Interviewer: What is the target?

Designer: A GST N-terminal domain-containing protein from Grimontia sp. AD028, or possibly one domain of it. The site is mostly helical, with a neighbouring loop.

Interviewer: The target's sequence is: MNKIFKNAGLMPSKTIHTKKGRSMPELNAHNLYHKNYCPFCLKVRAALKMMNLDVALVDVGADREAYQELVTEGGRGMVPCLRIEHDDGTVEWMYESDDIIEYFEENFAK

The binder, a nanobody numbered sequentially along its chain, starts as: QVQLQESGGGLVQAGGSLRLSCAASGNTSSINTEGWYRQAPGKEREFVAAIVFGSITFYADSVKGRFTISRDNAKNTVYLQMNSLKPEDTAVYYCASKLLPYWGQGTQVTVSS

The predicted pose of the binder on its target:
């Protein structure tokens, strides 16, 4: 919707997905690949708790198959990494703790 | 640069308590993740506890309910309160700061049966 006054468009909740031209995946389409002792992973997990977001965790330190998936499909065996499954069936792998935190802040929290 | 100074270790009987301290100095304004790790002789270093953003805590399963991590922001000091100590808690305890994989010198904790 528009600033101080309405544009000629109508009210408020003329609802379209305006963030990136694509439906935002639901929270349950997200998995955080992590290790318990990794400080960057703890930063992401703490940020998610502060946002009241319950994101499924995958412990690559304990799950050898999950680690192999991260390496082969994500491209790197580094954590934290967010796996996002989009509605069209494509999978996105997002590395870097600050990018992951920003992604959730922008799309799921307020 | 961040400097970490551990203290509070010692010899204690099983069932006893100790409080470890980790005082941070230097450029501490960007520290958001602080934690404790421990290493027993002949074993790999293992995670014990962390405090993130000064308030969100994480614990290893082996210490949940017995250990409490906390922070005094005014003193830039992180504490590990260790209660109901067991011989298997015997280790050198290291504090570590967040994104700089800096370890202090460690403080020995010995729990006698």
């Amino acid at each position: 919707m528009n600033k101080i006054f309405k544009n000629a468009g109508l009210m408020p909740s003329k609802t379209i997905h305006t963030k990136k031209g694509r439906s935002m995946p639901e929270l349950n389409a997200h998995n955080l690949y992590h290790k318990n002792y990794c400080p960057f992973c703890l930063k992401v997990r703490a940020a998610l708790k502060m946002m009241n977001l319950d994101v499924a965790l995958v412990d690559v330190g304990a799950d050898r198959e999950a680690y192999q998936e991260l390496v082969t499909e994500g491209g790197r065996g580094m954590v934290p990494c967010l796996r996002i499954e989009h509605d069209d069936g494509t999978v996105e792998w997002m590395y870097e703790s600050d990018d992951i935190i920003e992604y959730f802040e922008e799309n799921f929290a307020k | 640069q961040v400097q970490l100074q551990e203290s509070g270790g010692g010899l204690v009987q099983a069932g006893g308590s100790l409080r470890l301290s980790c005082a941070a100095s230097g450029n501490t304004s960007s520290i958001n993740t602080e934690g404790w790790y421990r290493q027993a002789p002949g074993k790999e270093r293992e995670f014990v506890a962390a405090i993130v953003f000064g308030s969100i805590t994480f614990y290893a399963d082996s210490v949940k309910g017995r250990f409490t991590i906390s922070r005094d922001n005014a003193k830039n000091t992180v504490y590990l309160q260790m209660n109901s100590l067991k011989p298997e808690d015997t280790a050198v305890y290291y504090c570590a700061s967040k994104l700089l994989p800096y370890w202090g010198q460690g403080t020995q904790v010995t729990v006698s049966s």

What are the comparisons based on?

Designer: Each effect comes from a computed assessment of a modelled interface, so neither structures nor outcomes are measured. Every mutant is compared with its parent, the best design so far.

Interviewer: What happens with tyrosine in place of the binder's Asn32 in CDR1, and asparagine in place of Thr57 in CDR2?

Designer: The pair is predicted to diminish binding. Tyr32 rests against the target's Lys43, which Asn32 only grazes, and Asn57 brushes the target's Lys49, where Thr57 has no lasting contact. The added contact doesn't explain the loss, and either mutation could be responsible.

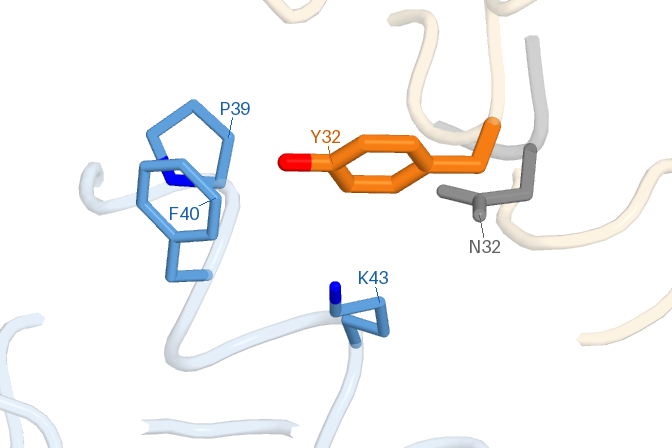
Tyrosine in place of the binder's Asn32, with the old side chain gray, the new one orange, and target Pro39, Phe40 and Lys43 blue. Dashes in these pictures mark polar contacts in a single prediction; the description keeps to bonds found in a majority of the models.

Interviewer: And in CDR2, tyrosine in place of Val52 with glutamine in place of Phe58?

Designer: They are predicted to diminish binding sharply. In the parent, Val52 sits against the target's Ala46, while Phe58 lies across its Leu42, Arg45 and Ala46. The mutant has no reliable pose, so crowding at 52 and lost hydrophobic packing at 58 are only possibilities.

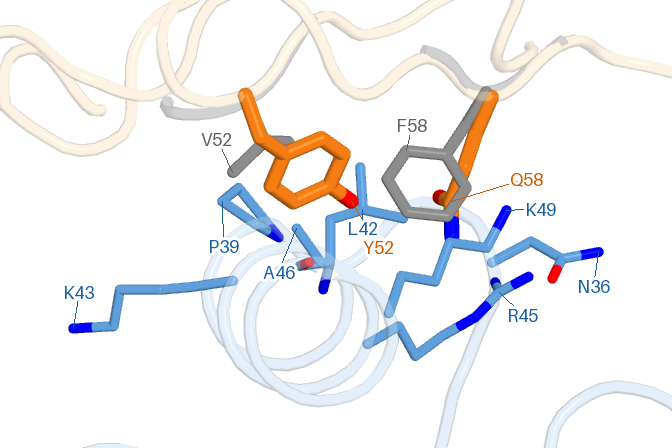
Tyrosine replacing Val52 and glutamine replacing Phe58, laid onto the parent's pose near target Leu42, Arg45 and Ala46.

Interviewer: What about isoleucine in place of Phe58, alone?

Designer: That is predicted to diminish binding greatly, and the model cannot place the binder with confidence. Isoleucine is hydrophobic too, so covering the target's Leu42, Arg45 and Ala46 probably takes the reach and flat face of a ring.

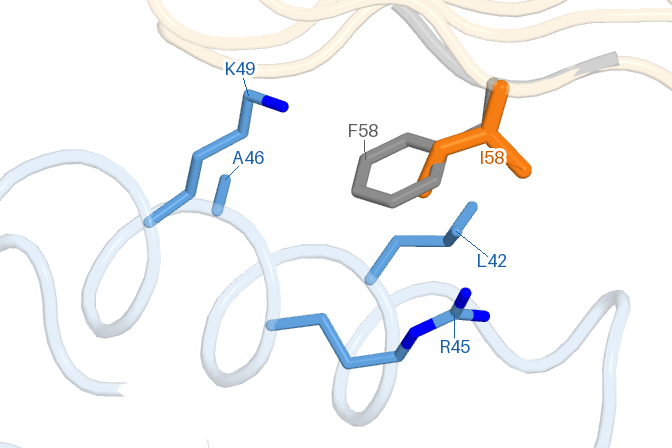
Isoleucine replacing Phe58, with target Leu42, Arg45, Ala46 and Lys49.

Interviewer: And glutamate in place of Phe58?

Designer: It too is predicted to diminish binding severely, leaving the pose uncertain. An acid could in principle pair with the target's Arg45, but that apparently cannot replace the ring's nonpolar packing.

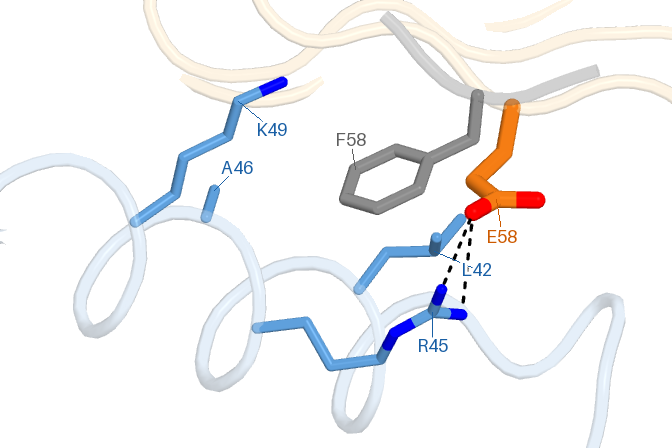
Glutamate replacing Phe58, with target Leu42, Arg45, Ala46 and Lys49.

Interviewer: What does aspartate in place of Asn32 do?

Designer: It is predicted to boost binding. Where asparagine grazes the target's Lys43, aspartate settles against it and forms a salt bridge. The two side chains are nearly the same size, so the negative charge is the likely reason. This mutant becomes the parent.

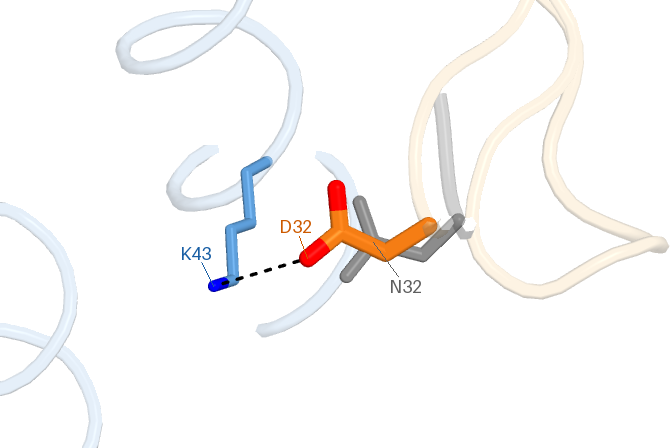
Aspartate replacing Asn32, with target Lys43.

Interviewer: How does isoleucine in place of Phe53, in CDR2, fare?

Designer: It is predicted to diminish binding by a wide margin. Phe53 spans the target's Lys43, Ala46, Ala47 and Met50, whereas isoleucine holds no stable contact. In the framework, the binder's Phe47 loses the target's Leu42, and the binder's Tyr37 meets the target's own Tyr37. Small alanines leave room for a broad ring, and removing it seems to shift the interface.

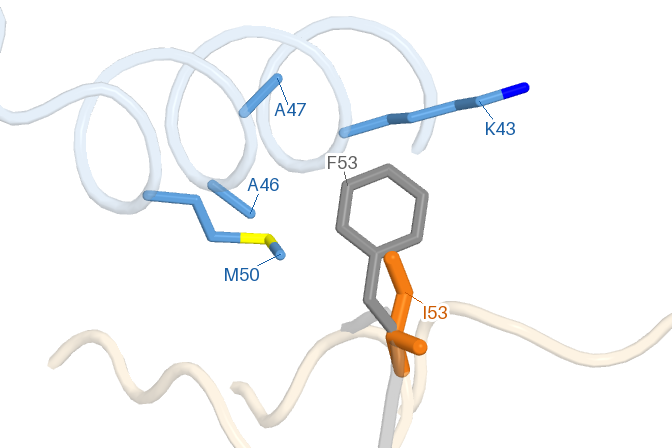
Isoleucine replacing Phe53, with target Lys43, Ala46, Ala47 and Met50.

Interviewer: In CDR3, what about asparagine in place of Lys98?

Designer: This mutation is predicted to diminish binding. Lys98 has no persistent contact with the target, and asparagine lightly touches the target's Pro39 and Phe40. Those contacts offer no clear reason for the decline.

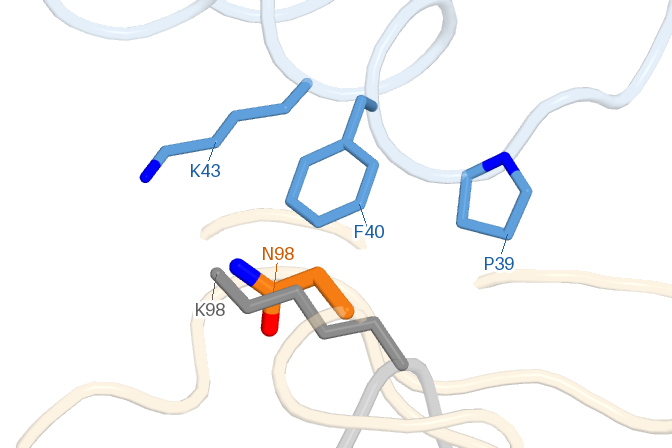
Asparagine replacing Lys98, with target Pro39, Phe40 and Lys43.

Interviewer: And proline in place of Asp32?

Designer: Proline is predicted to diminish binding steeply. The salt bridge to the target's Lys43 disappears, leaving only a glancing touch. Proline also restricts the backbone, which may distort CDR1.

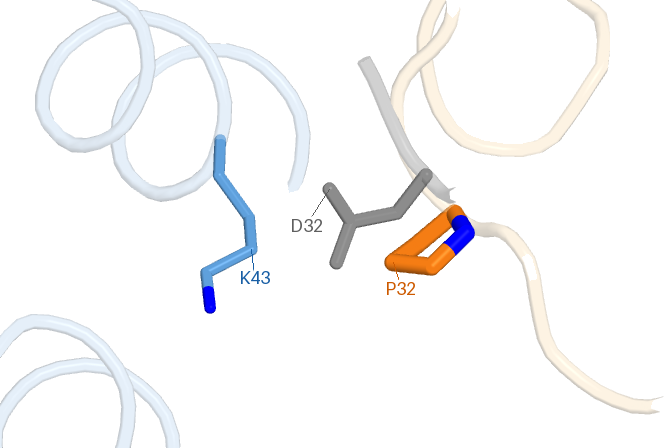
Proline replacing Asp32, with target Lys43.

Interviewer: What comes of aspartate in place of Lys98 with tyrosine in place of Pro101, both in CDR3?

Designer: Together they are predicted to boost binding. Neither position makes steady contact with the target, before or after. However, the binder's Leu100 now rests on the target's Pro39, while Asp32 keeps its salt bridge to the target's Lys43 but loses its packing there. The loop may be rearranging, though neither mutation can be credited alone. Both carry forward.

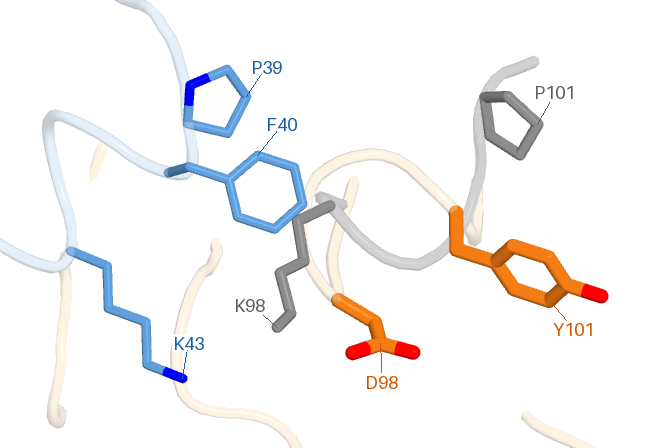
Aspartate replacing Lys98 and tyrosine replacing Pro101, with target Pro39, Phe40 and Lys43.

Interviewer: Take glutamate in place of Asp32 and tryptophan in place of Phe58.

Designer: The combination is predicted to diminish binding. Glutamate retains the salt bridge to the target's Lys43, and tryptophan still covers its Leu42, Arg45 and Ala46. With the same partners throughout, the contacts don't account for the loss, though either larger side chain might fit less well.

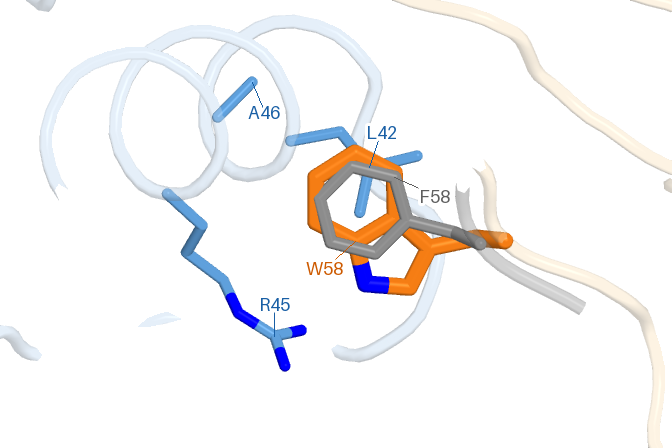
Tryptophan replacing Phe58, with target Leu42, Arg45 and Ala46.

Interviewer: And tyrosine in place of Phe58, with valine in place of Leu99 in CDR3?

Designer: These are predicted to diminish binding heavily. Tyr58 keeps the target's Leu42 and Ala46 and hydrogen-bonds to the Ala46 backbone, but loses Arg45. Valine, like leucine, contacts the target's Pro39 and Phe40, and the binder's Asp32 regains its packing on the target's Lys43. The hydroxyl may displace the ring, or the shorter valine may fit loosely; this mutant can't separate the two.

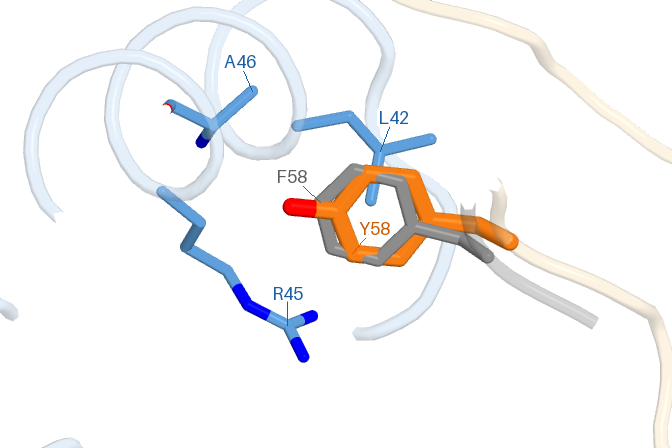
Tyrosine replacing Phe58, with target Leu42, Arg45 and Ala46.

Interviewer: What about threonine in place of Ser55 in CDR2, and asparagine in place of Leu100 in CDR3?

Designer: This pair is predicted to boost binding. Thr55 just reaches the target's Met50, where serine has no lasting contact. Asn100 stays on the target's Pro39, as leucine does, and the binder's Leu99 gains contact with the target's Lys43. Threonine's extra methyl or a subtly resettled CDR3 could contribute. The new parent keeps both mutations.

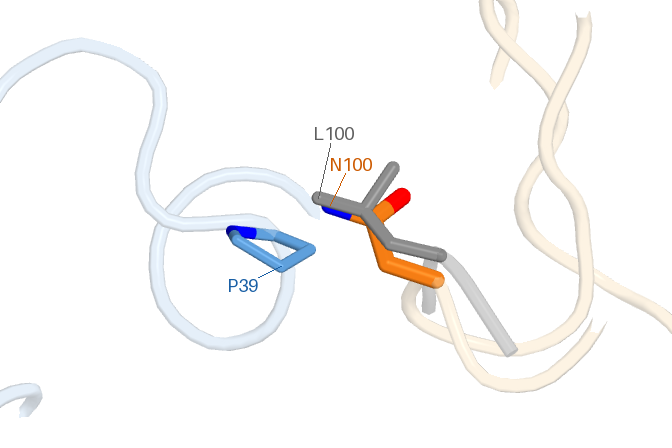
Asparagine replacing Leu100, with target Pro39.

Interviewer: How about tryptophan in place of Val52 and tyrosine in place of Phe53?

Designer: That mutant is predicted to diminish binding. Trp52 extends beyond valine's partner, the target's Ala46, to Leu42 and Lys43. Tyr53 keeps the target's Ala46 and Met50 but gives up Lys43 and Ala47. Elsewhere, the binder's Phe58 picks up the target's Lys49, and Asn100 leaves the target's Pro39. The added bulk seems to move the binder off its earlier fit.

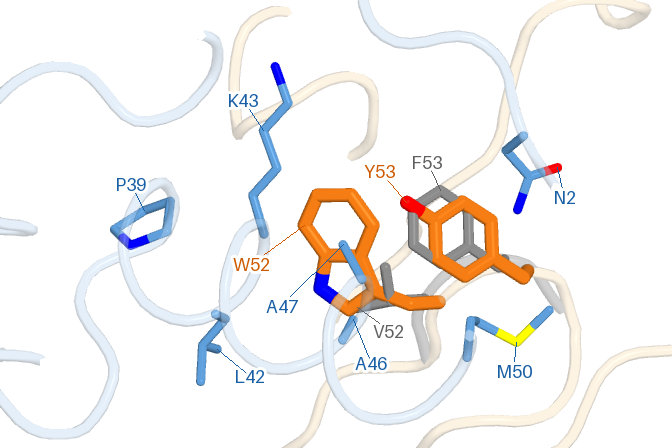
Tryptophan replacing Val52 and tyrosine replacing Phe53, with the parent laid onto the mutant's pose near target Leu42, Lys43, Ala46, Ala47 and Met50.

Interviewer: And threonine in place of Asn100?

Designer: Threonine is predicted to diminish binding. Both residues lie against the target's Pro39, so the contacts leave this unexplained. Branching close to the backbone may suit the loop less well.

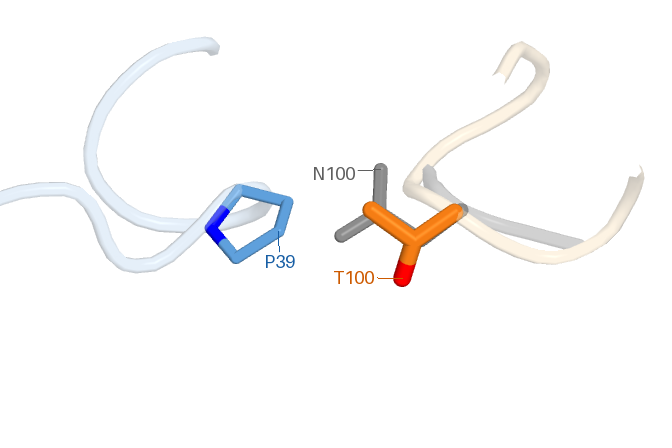
Threonine replacing Asn100, with target Pro39.

Interviewer: What does valine in place of Phe58 do?

Designer: It is predicted to diminish binding drastically, and no dependable pose emerges. Valine is probably too short to bridge the target's Leu42, Arg45 and Ala46. Of the residues tried at 58, only aromatic ones preserve a credible pose.

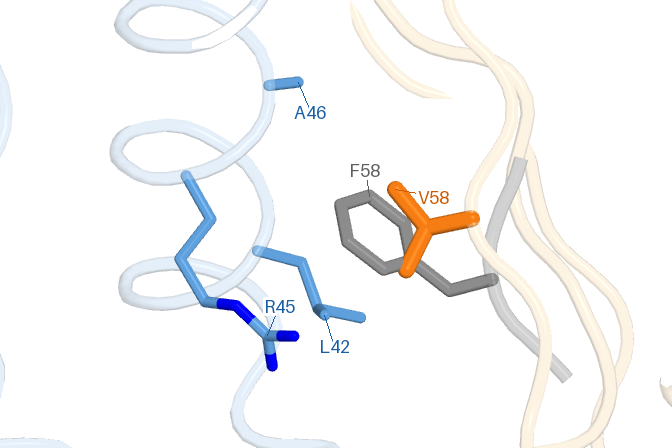
Valine replacing Phe58, with target Leu42, Arg45 and Ala46.

Interviewer: And valine in place of Thr55 with glycine in place of Asn100?

Designer: The two are predicted to diminish binding greatly. Val55 presses more fully on the target's Met50, and the binder's Asp32 again packs against the target's Lys43, but Gly100 loses the target's Pro39. That lost contact, or a floppier CDR3, may outweigh the gains, though valine can't be ruled out.

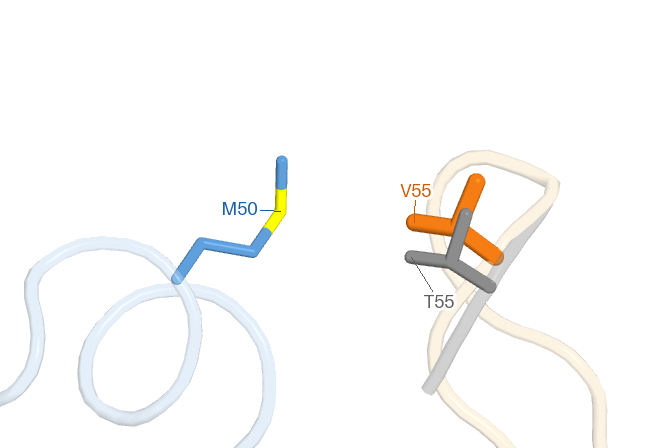
Valine replacing Thr55, with target Met50.

Interviewer: Which design is best overall?

Designer: The one carrying Asp32, Thr55, Asp98, Asn100 and Tyr101. It is predicted to boost binding greatly over the start, and its interface is modelled with confidence.

Its sequence is: QVQLQESGGGLVQAGGSLRLSCAASGNTSSIDTEGWYRQAPGKEREFVAAIVFGTITFYADSVKGRFTISRDNAKNTVYLQMNSLKPEDTAVYYCASDLNYYWGQGTQVTVSS

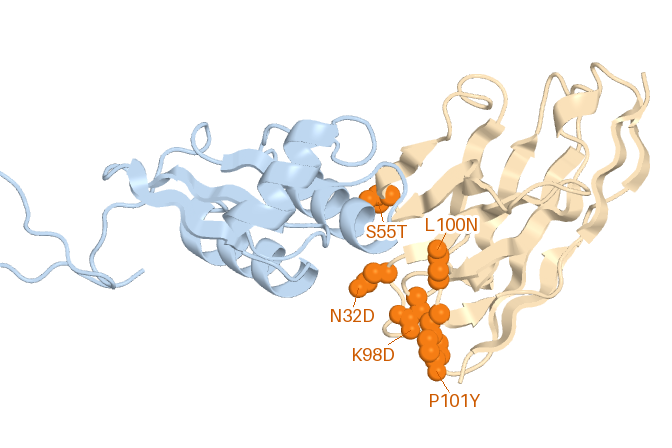
The whole final complex, target pale blue and binder pale orange, with side chains that differ from the start as orange spheres.

Interviewer: So what does this target want from a binder?

Designer: The predictions favor nonpolar packing along the target's helix, above all from phenylalanines at binder positions 53 and 58. Phe53 covers the target's Lys43, Ala46, Ala47 and Met50, and Phe58 its Leu42, Arg45 and Ala46. Beside them, a compact Val52 meets the target's Ala46, and Ile56 its Ala46, Lys49 and Met50.

In CDR3, they favor Leu99 against the target's Pro39, Phe40 and Lys43, with Asn100 on Pro39. From the framework, Phe47 rests on the target's Tyr37 and Leu42, and Asp61 makes a backbone hydrogen bond with that tyrosine.

Aspartate is favored at binder position 32. It pairs with the target's Lys43 when introduced, although the final model shows the binder's Thr33 against that lysine and no clear salt bridge. Thr55 with Asn100, and Asp98 with Tyr101, are favored as pairs.

The predictions argue against giving up either phenylalanine ring, and against proline at 32 or threonine at 100. Bulk at 52, larger rings at 58 and glycine at 100 also look unfavorable, though each appears only alongside another mutation.